Mutating a minibinder against the putative mono-oxygenase ydhR

The target, ydhR from Actinomycetes: MRIRIVTFGLTIPVESYNAHAVQIAPEFTAWPGLLGKWWLSDTVSATFGGVYLFASRRDADRSRETGLFQGLFANPALKDITVQEYDVLDTATAITAPTTQTSALQETP

The starting minibinder, 71 residues long: GPSAAEIYIRDIDFFLEASKDQYPEEDWNRLKRRFEELKERDASVAELEKLMEDVTSKMRAYQKEKEEANQ

Here is the predicted structure of the unmutated complex.
């Protein structure tokens, strides 16, 4: 698995960002191999962004070619954008990943 | 998924709405007018990218001025 960590500040009010994030979040459900995305809204540190879990490095790399990813860097509402990506230690992660979470992500045949 | 043009239109529209009271009214009205003209003409991705760059540049300039005034 592959993790992407995106952080940024805002040039707009937090409540406007939070509402917009909810509005656009469904578009990410179409990303092949995106297993989950945690949206960040930490007003104490003024840090916003997302933590992405991809099934593979290939899925993460292909997502970088999307307008959703590329539009991040041109968006005037965002500032101080950082992107970091890491491979997951899958064996240790499997020990801490609850089976209920895996079952909740499964669809009926 | 949405096209590049659809994403730029959405992002500019969102920024203009969210920033209405945070910029000098004259500058905000000018950007809004330019954006509405591009939408009506079915502007190309390149024209929308140019508008995004100009909006970002103006935002950077205003933030710098505010920071210098607060020093």
């Amino acid at each position: 698995m592959r993790i992407r960590i995106v952080t940024f500040g805002l040039t707009i009010p937090v409540e406007s960002y939070n509402a917009h994030a909810v509005q656009i979040a469904p578009e990410f459900t179409a990303w092949p191999g995106l297993l989950g995305k945690w949206w960040l809204s930490d007003t104490v540190s003024a840090t916003f962004g997302g933590v992405y879990l991809f099934a593979s490095r290939r899925d993460a790399d292909r997502s970088r070619e999307t307008g959703l990813f590329q539009g991040l860097f041109a968006n005037p509402a965002l500032k101080d954008i950082t992107v970091q990506e890491y491979d997951v230690l899958d064996t240790a992660t499997a020990i801490t990943a609850p089976t209920t979470q895996t079952s909740a992500l499964q669809e009926t045949p | 998924g949405p096209s590049a043009a659809e994403i730029y239109i959405r992002d500019i529209d969102f920024f203009l709405e969210a920033s209405k009271d945070q910029y000098p009214e004259e500058d905000w009205n000018r950007l809004k007018r330019r954006f509405e003209e591009l939408k009506e003409r079915d502007a190309s991705v390149a024209e929308l990218e140019k508008l995004m760059e100009d909006v970002t540049s103006k935002m950077r300039a205003y933030q710098k001025e505010k920071e210098e005034a607060n020093q």

The site on ydhR combines helical surface, including Ser16, His20, Ile24, Glu27, Gly67, Leu68 and Ala74, with loop residues such as Thr11, Ile12, Pro13, Pro76 and Ala77. Much of it is nonpolar, although Glu27 brings a negative charge. The binder meets it mainly through helices 1 and 3. All structures and binding outcomes here are computer predictions, not measurements. Each mutant is made from, and compared with, the current lead, which at first is the starting design.

What does R10I, in the binder's first helix, do?

Prediction: The mutant scores far below the starting design. Arg10 lies against target His20 and Ile24 and forms a salt bridge with Glu27, whereas with Ile10 no reliable complex emerges. Isoleucine probably lacks both the reach and the charge this spot calls for.

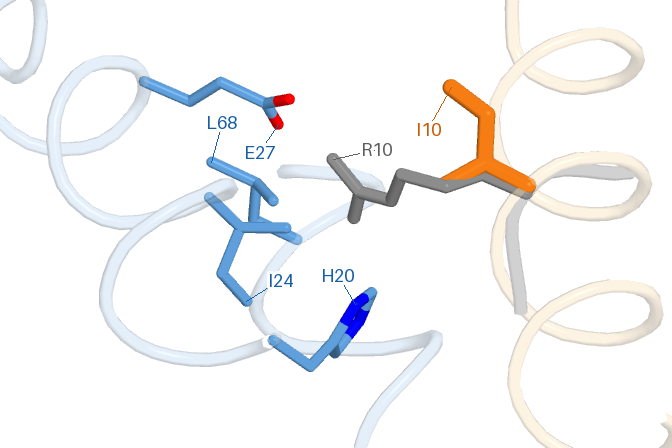
R10I laid onto the earlier design's pose, with the old side chain gray, the new one orange, and target His20, Ile24, Glu27 and Leu68 blue. These views use one predicted model apiece and draw its polar contacts as dashes; a bond that most other predictions lack is treated as absent in the text.

How does M59F, which puts a ring on helix 3, fare?

Prediction: It scores about level with the current lead and is not kept. Both side chains touch target Thr11. Binder Gln22 gains a hydrogen bond to the Thr11 backbone, but packing against target Leu68, Ala74 and Pro76 is reduced, so the changes may cancel.

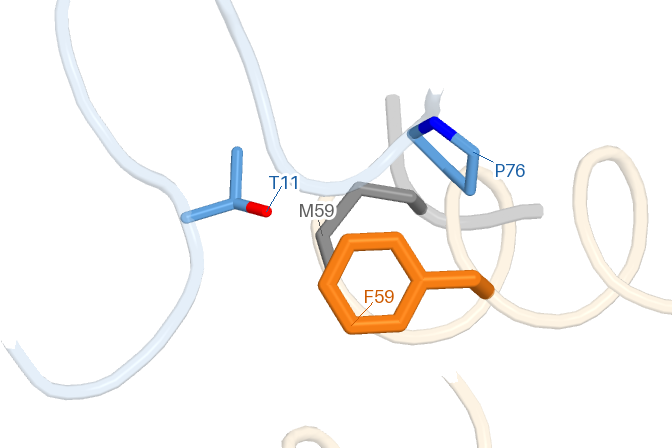
M59F beside target Thr11 and Pro76.

What follows from A4L, near the start of helix 1?

Prediction: A4L outperforms the starting design in silico and becomes the current lead. Ala4 has no consistent contact, while Leu4 reaches target Gly67 and Gln70. Glycine leaves a helix surface open, and the longer side chain plausibly covers it. Binder Tyr8 also comes to rest on target Gly71 and Ala74, and binder Asp11 on Asn75.

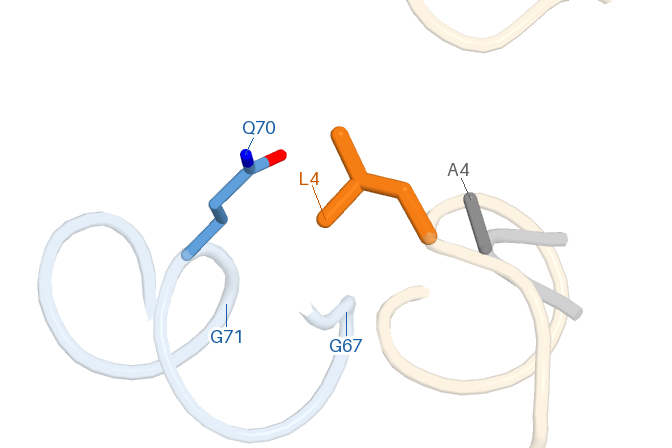
A4L with target Gly67, Gln70 and Gly71.

What happens when Y8K in helix 1, Y23E in a loop and M52H in helix 3 are combined?

Prediction: The combination scores far below the current lead and cannot be placed confidently on the target. Beforehand, Tyr8 covers target Gly71 and Ala74, Met52 meets Ala74 and Pro76, and Tyr23 has no stable partner. More polar side chains may suit this nonpolar patch poorly, but this mutant alone cannot say which mutation matters.

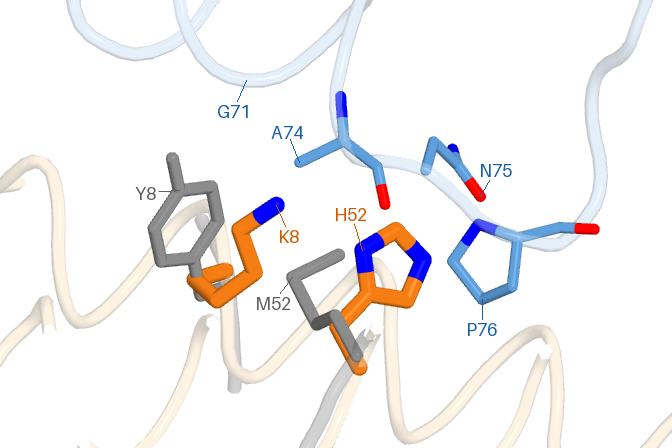
Y8K and M52H laid onto the earlier pose, near target Gly71, Ala74, Asn75 and Pro76.

How does trimming a carbon from helix 1 with I7V turn out?

Prediction: It scores above the current lead and replaces it. Val7 touches target Gly67 and Leu68, just as Ile7 does. New contacts arise elsewhere, with binder Pro2, Phe14 and Gln22 meeting target Leu68, Ala77 and Pro13 respectively. The smaller side chain may let the helix settle more snugly.

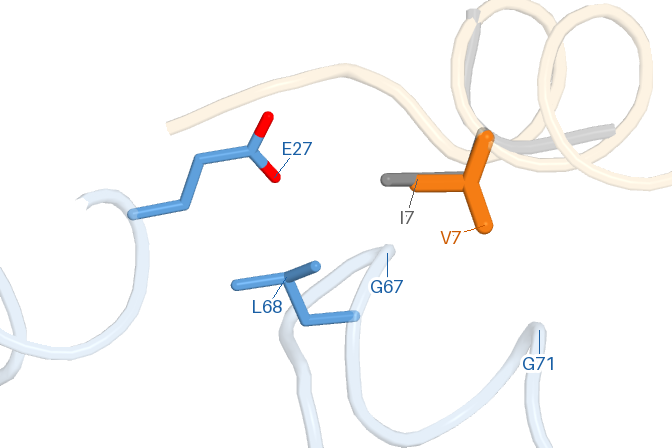
I7V with target Glu27, Gly67, Leu68 and Gly71.

What does M52H do by itself?

Prediction: It underperforms heavily in silico. Met52 rests on target Ala74, and with histidine there no dependable binding arrangement is found. A rigid, polar ring seems a poor partner for alanine's methyl group. This mutation could be enough to explain the earlier triple mutant, though that does not clear the other two.

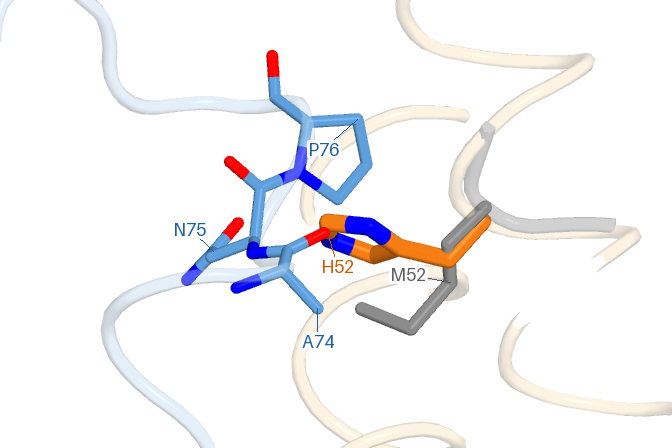
M52H laid onto the earlier pose, beside target Ala74, Asn75 and Pro76.

What is the effect of T56S, one turn further along helix 3?

Prediction: The score is essentially unchanged, and Thr56 stays. Threonine only grazes target Pro76, and serine brushes Ala74, Asn75 and Pro76 just as lightly, while binder Gln22 leaves target Pro13. The threonine methyl appears to contribute little.

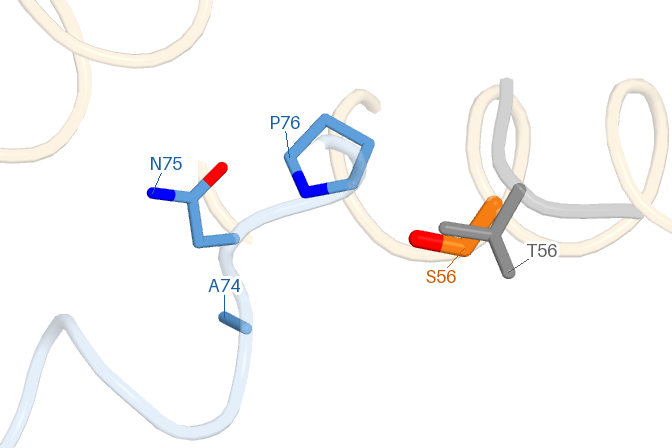
T56S near target Ala74, Asn75 and Pro76.

How does E65A, which removes a charge late in helix 3, compare?

Prediction: It roughly ties with the current lead and is set aside. Neither Glu65 nor Ala65 keeps hold of the target, which probably explains the indifference.

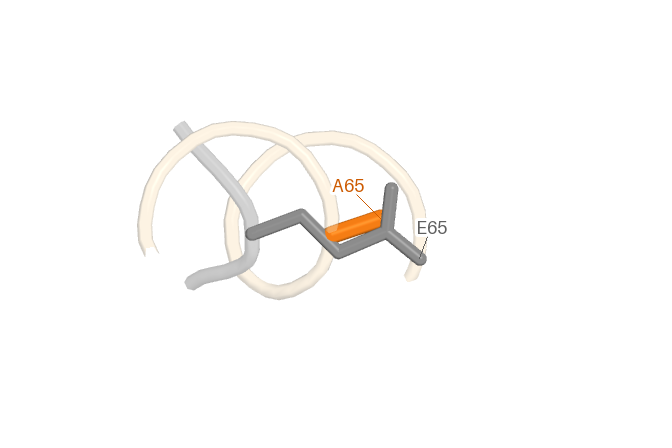
E65A, with no target residue close enough to draw.

And N29E, which adds a charge to helix 2?

Prediction: This mutant performs much like the current lead in silico, so Asn29 remains. With either side chain, the position lies outside the modelled interface.

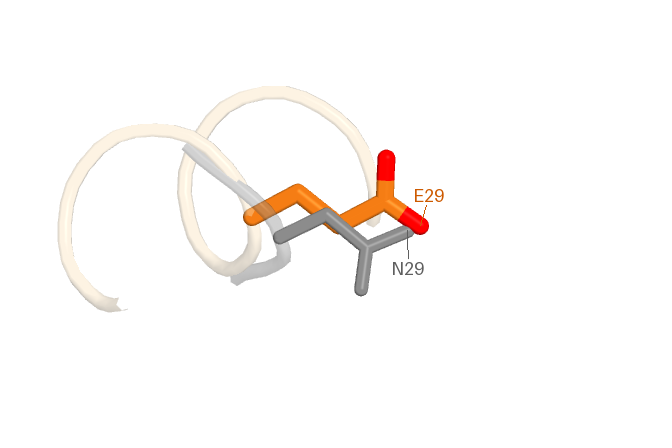
N29E, with no target residue within drawing range.

What comes of joining D11N in helix 1 and Y23D in the loop with M52H?

Prediction: Together they score far below the current lead, with no trustworthy pose. In the lead, binder Asp11 touches target Asn75, Met52 touches Ala74, and Tyr23 makes no lasting contact. M52H is similarly damaging alone, so little can be learned about its companions.

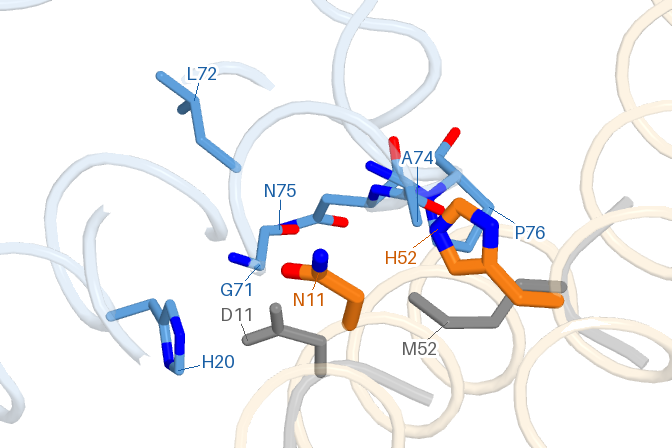
M52H and D11N laid onto the earlier pose, near target His20, Gly71, Ala74, Asn75 and Pro76.

How do P2K in the opening loop, A18N in helix 1 and M52I in helix 3 fare together?

Prediction: The mutant outperforms the current lead in silico, and all three mutations are carried forward. Where Pro2 touches target Leu68, Lys2 lies against the oppositely charged Glu27. Asn18 retains alanine's contact with target Ile12 and adds packing and a hydrogen bond to Ser16. Ile52 keeps a nonpolar side chain on target Ala74. Meanwhile, binder Gln22 trades target Pro13 for a hydrogen bond to the Thr11 backbone, and Val7 leaves target Leu68. No single mutation can be given the credit.

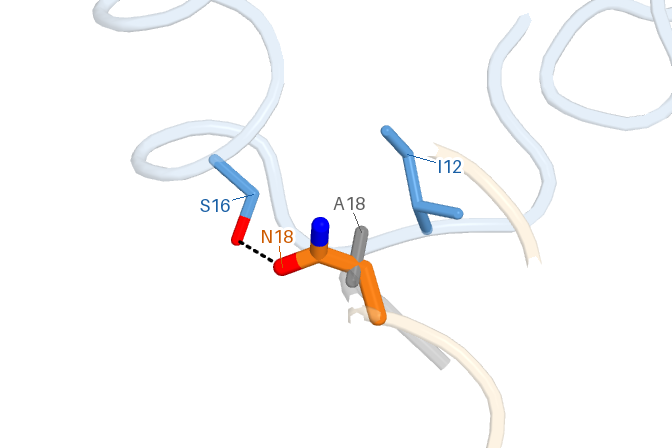
A18N with target Ile12 and Ser16.

What does placing proline in helix 1 with R10P do?

Prediction: R10P scores far below the current lead. Arginine's packing against target His20 and Ile24 and its salt bridge to Glu27 vanish, and Pro10 offers nothing in return. Binder Gln22 also loses its bond to target Thr11. Proline may distort the helix, but since isoleucine also fares badly, losing arginine is the likely common cause.

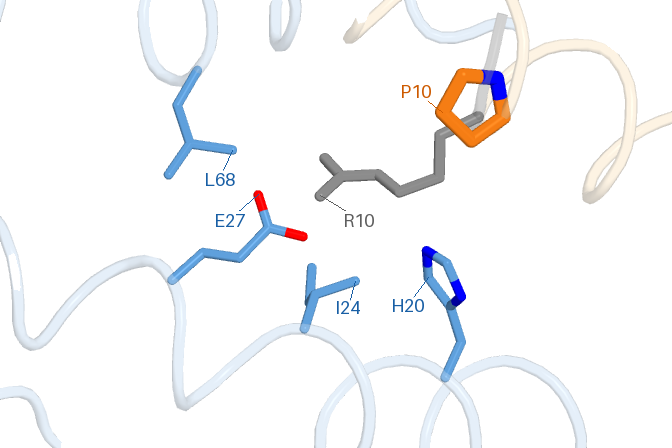
R10P with target His20, Ile24, Glu27 and Leu68.

What results from K2N in the opening loop, with V7T and F15V in helix 1?

Prediction: In silico, this set underperforms by a wide margin. Asn2 hydrogen-bonds to target Glu27 in place of lysine's packing, and Thr7 still meets Gly67. Val15 keeps target Pro76 and Ala77 but, unlike Phe15, misses Ile12. Binder Asn18 also loses Ile12 and Leu4 loses Gly67, although Ile52 gains Pro76. Uncovering the target's hydrophobic Ile12 is a plausible cost, but the mutations are not separated.

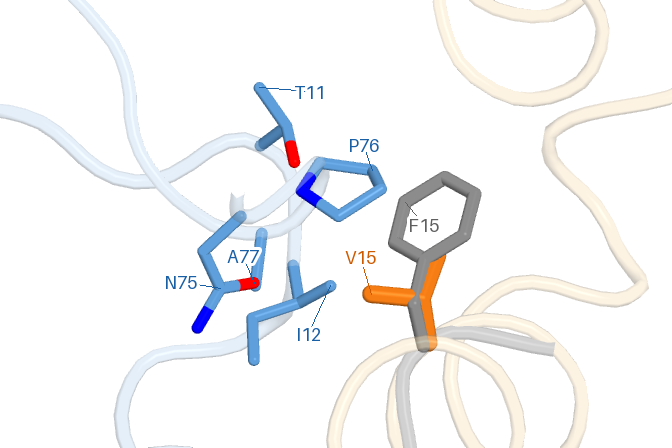
F15V among target Thr11, Ile12, Asn75, Pro76 and Ala77.

Where do V7I and Y8K in helix 1, plus R60E in helix 3, leave the design?

Prediction: They leave it scoring below the current lead. Ile7 adds target Leu68 to valine's Gly67 contact, Lys8 gives up tyrosine's hold on Gly71 and Ala74, and binder position 60 has no regular partner either way. A flat ring may cover those small residues better than a flexible, charged chain. However, V7I also reverses an earlier gain, so the cause is uncertain.

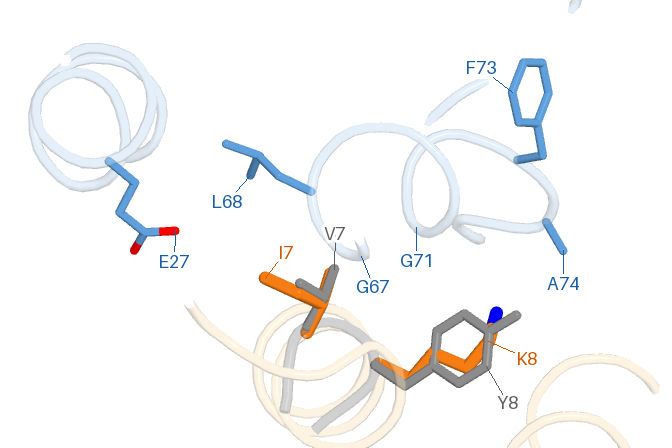
V7I and Y8K near target Gly67, Leu68, Gly71 and Ala74.

How does M59I, a nonpolar exchange in helix 3, perform?

Prediction: It greatly underperforms the current lead in silico. Ile59 keeps methionine's contact with target Thr11 and adds Pro76. Binder Gln63 also reaches Thr11, while Gln22 loses its hydrogen bond there. These contacts do not readily explain so large a drop. As phenylalanine is tolerated in the starting design, branching next to the backbone may be the difficulty.

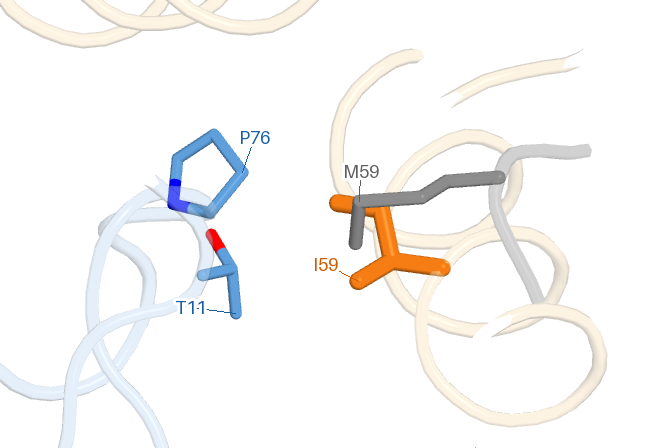
M59I beside target Thr11 and Pro76.

What is the result of V7Y, F14Q and N18M, all along helix 1?

Prediction: The mutant scores far below the current lead and yields no convincing complex. In the lead, Val7 sits on target Gly67, Phe14 spans Ile12, Ser16, His20 and Ala77, and Asn18 touches Ile12 and bonds to Ser16. Crowding by tyrosine, removal of the Phe14 ring and loss of the hydrogen bond could each contribute.

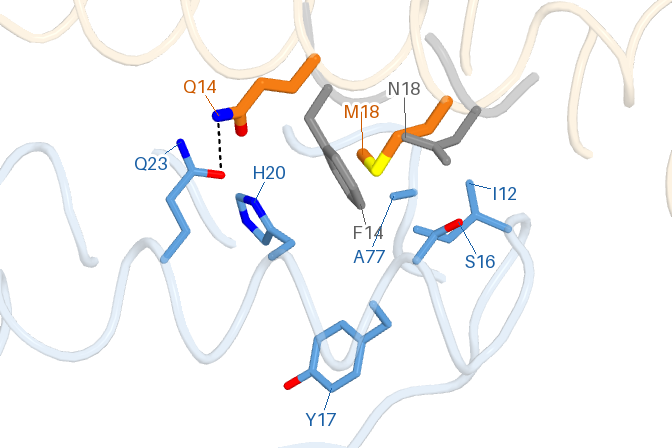
F14Q and N18M near target Ile12, Ser16, Tyr17, His20 and Ala77.

What does D11N, an acid-to-amide change in helix 1, do alone?

Prediction: It underperforms in silico. Binder Asn11 keeps aspartate's contact with target Asn75 and adds hydrogen bonds to the backbone of Gly71 and Ala74, while Ile52 gains Pro76. Yet binder Leu4 comes off target Gly67 and Gln70, and Tyr8 off Gly71. The new bonds may shift the helix at the expense of more useful packing.

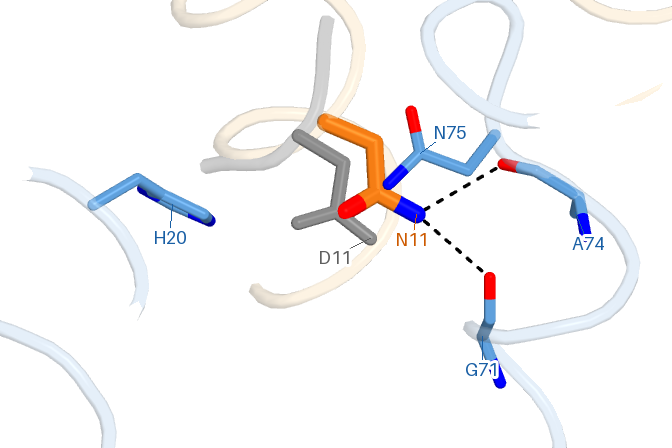
D11N with target His20, Gly71, Ala74 and Asn75.

How does F14S, in the middle of helix 1, compare?

Prediction: Its score falls far below that of the current lead. Ser14 hydrogen-bonds to target His20, but phenylalanine's packing across Ile12, Ser16, His20 and Ala77 is gone. Binder Gln22 and Met59 both let go of target Thr11. A small polar group apparently cannot replace a ring that bridges the target's helix and loops.

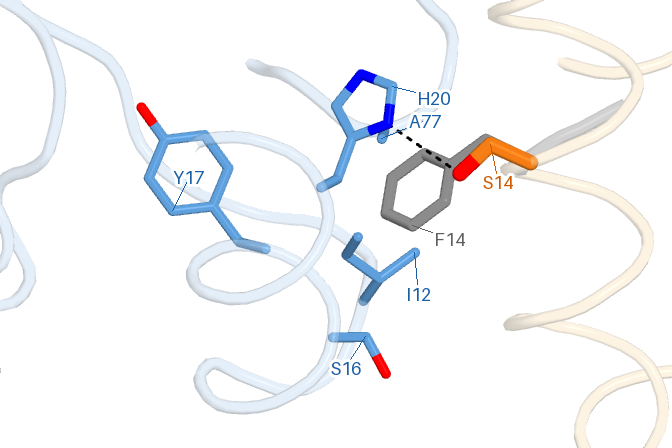
F14S among target Ile12, Ser16, Tyr17, His20 and Ala77.

What happens with L4A, V7I and N18G together in helix 1?

Prediction: The mutant underperforms sharply in silico. Ala4 cannot reach leucine's partners, target Gly67 and Gln70, and Gly18 merely skims Ile12, Pro13 and Ser16, without asparagine's hydrogen bond. Binder Tyr8 loses target Gly71 and Ala74, and Gln22 loses Thr11. Contacts gained by Ile7 with target Leu68 and by Phe14 with Tyr17 do not compensate. Two favorable mutations are undone and glycine tends to loosen helices, so the cost may be shared.

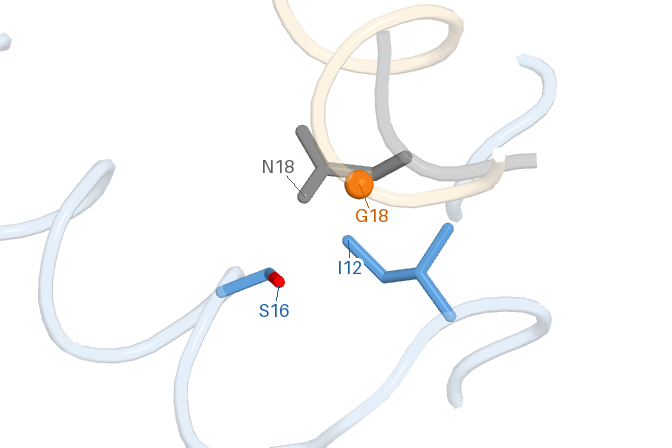
N18G with target Ile12 and Ser16.

The best design overall carries P2K, A4L, I7V, A18N and M52I. It scores far above the starting design, and its interface is predicted with confidence.

Its sequence: GKSLAEVYIRDIDFFLENSKDQYPEEDWNRLKRRFEELKERDASVAELEKLIEDVTSKMRAYQKEKEEANQ

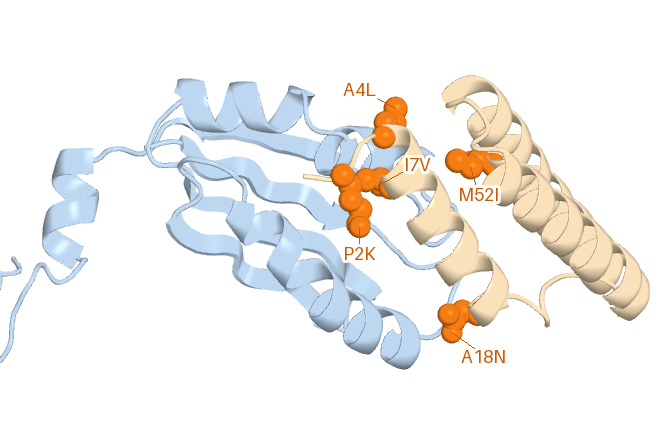
The whole final complex, with the target pale blue, the binder pale orange and the side chains that differ from the start as orange spheres.

Against ydhR, the predictions favor a binder anchored by helix 1. The clearest preferences are for Arg10, long and positive enough to cross target His20 and Ile24 and pair with Glu27, and for Phe14, whose ring spans target Ile12, Ser16, His20 and Ala77. Single mutations also support leucine at binder position 4 and a compact valine at 7, both over target Gly67, and aspartate at 11 beside target Asn75. Evidence for the binder's aromatic Tyr8 and Phe15, its hydrogen-bonding Asn18 and its Lys2 comes only from combined mutations and is less certain.

On helix 3, the predictions favor a nonpolar isoleucine or methionine at 52 against target Ala74, and methionine at 59 against target Thr11, where phenylalanine also appears tolerable. The mutations tried at binder positions 29, 56 and 65 make little difference. The predictions argue against replacing Arg10, shrinking Phe14, placing histidine at 52 or isoleucine at 59, and gaining a hydrogen bond at the price of established packing.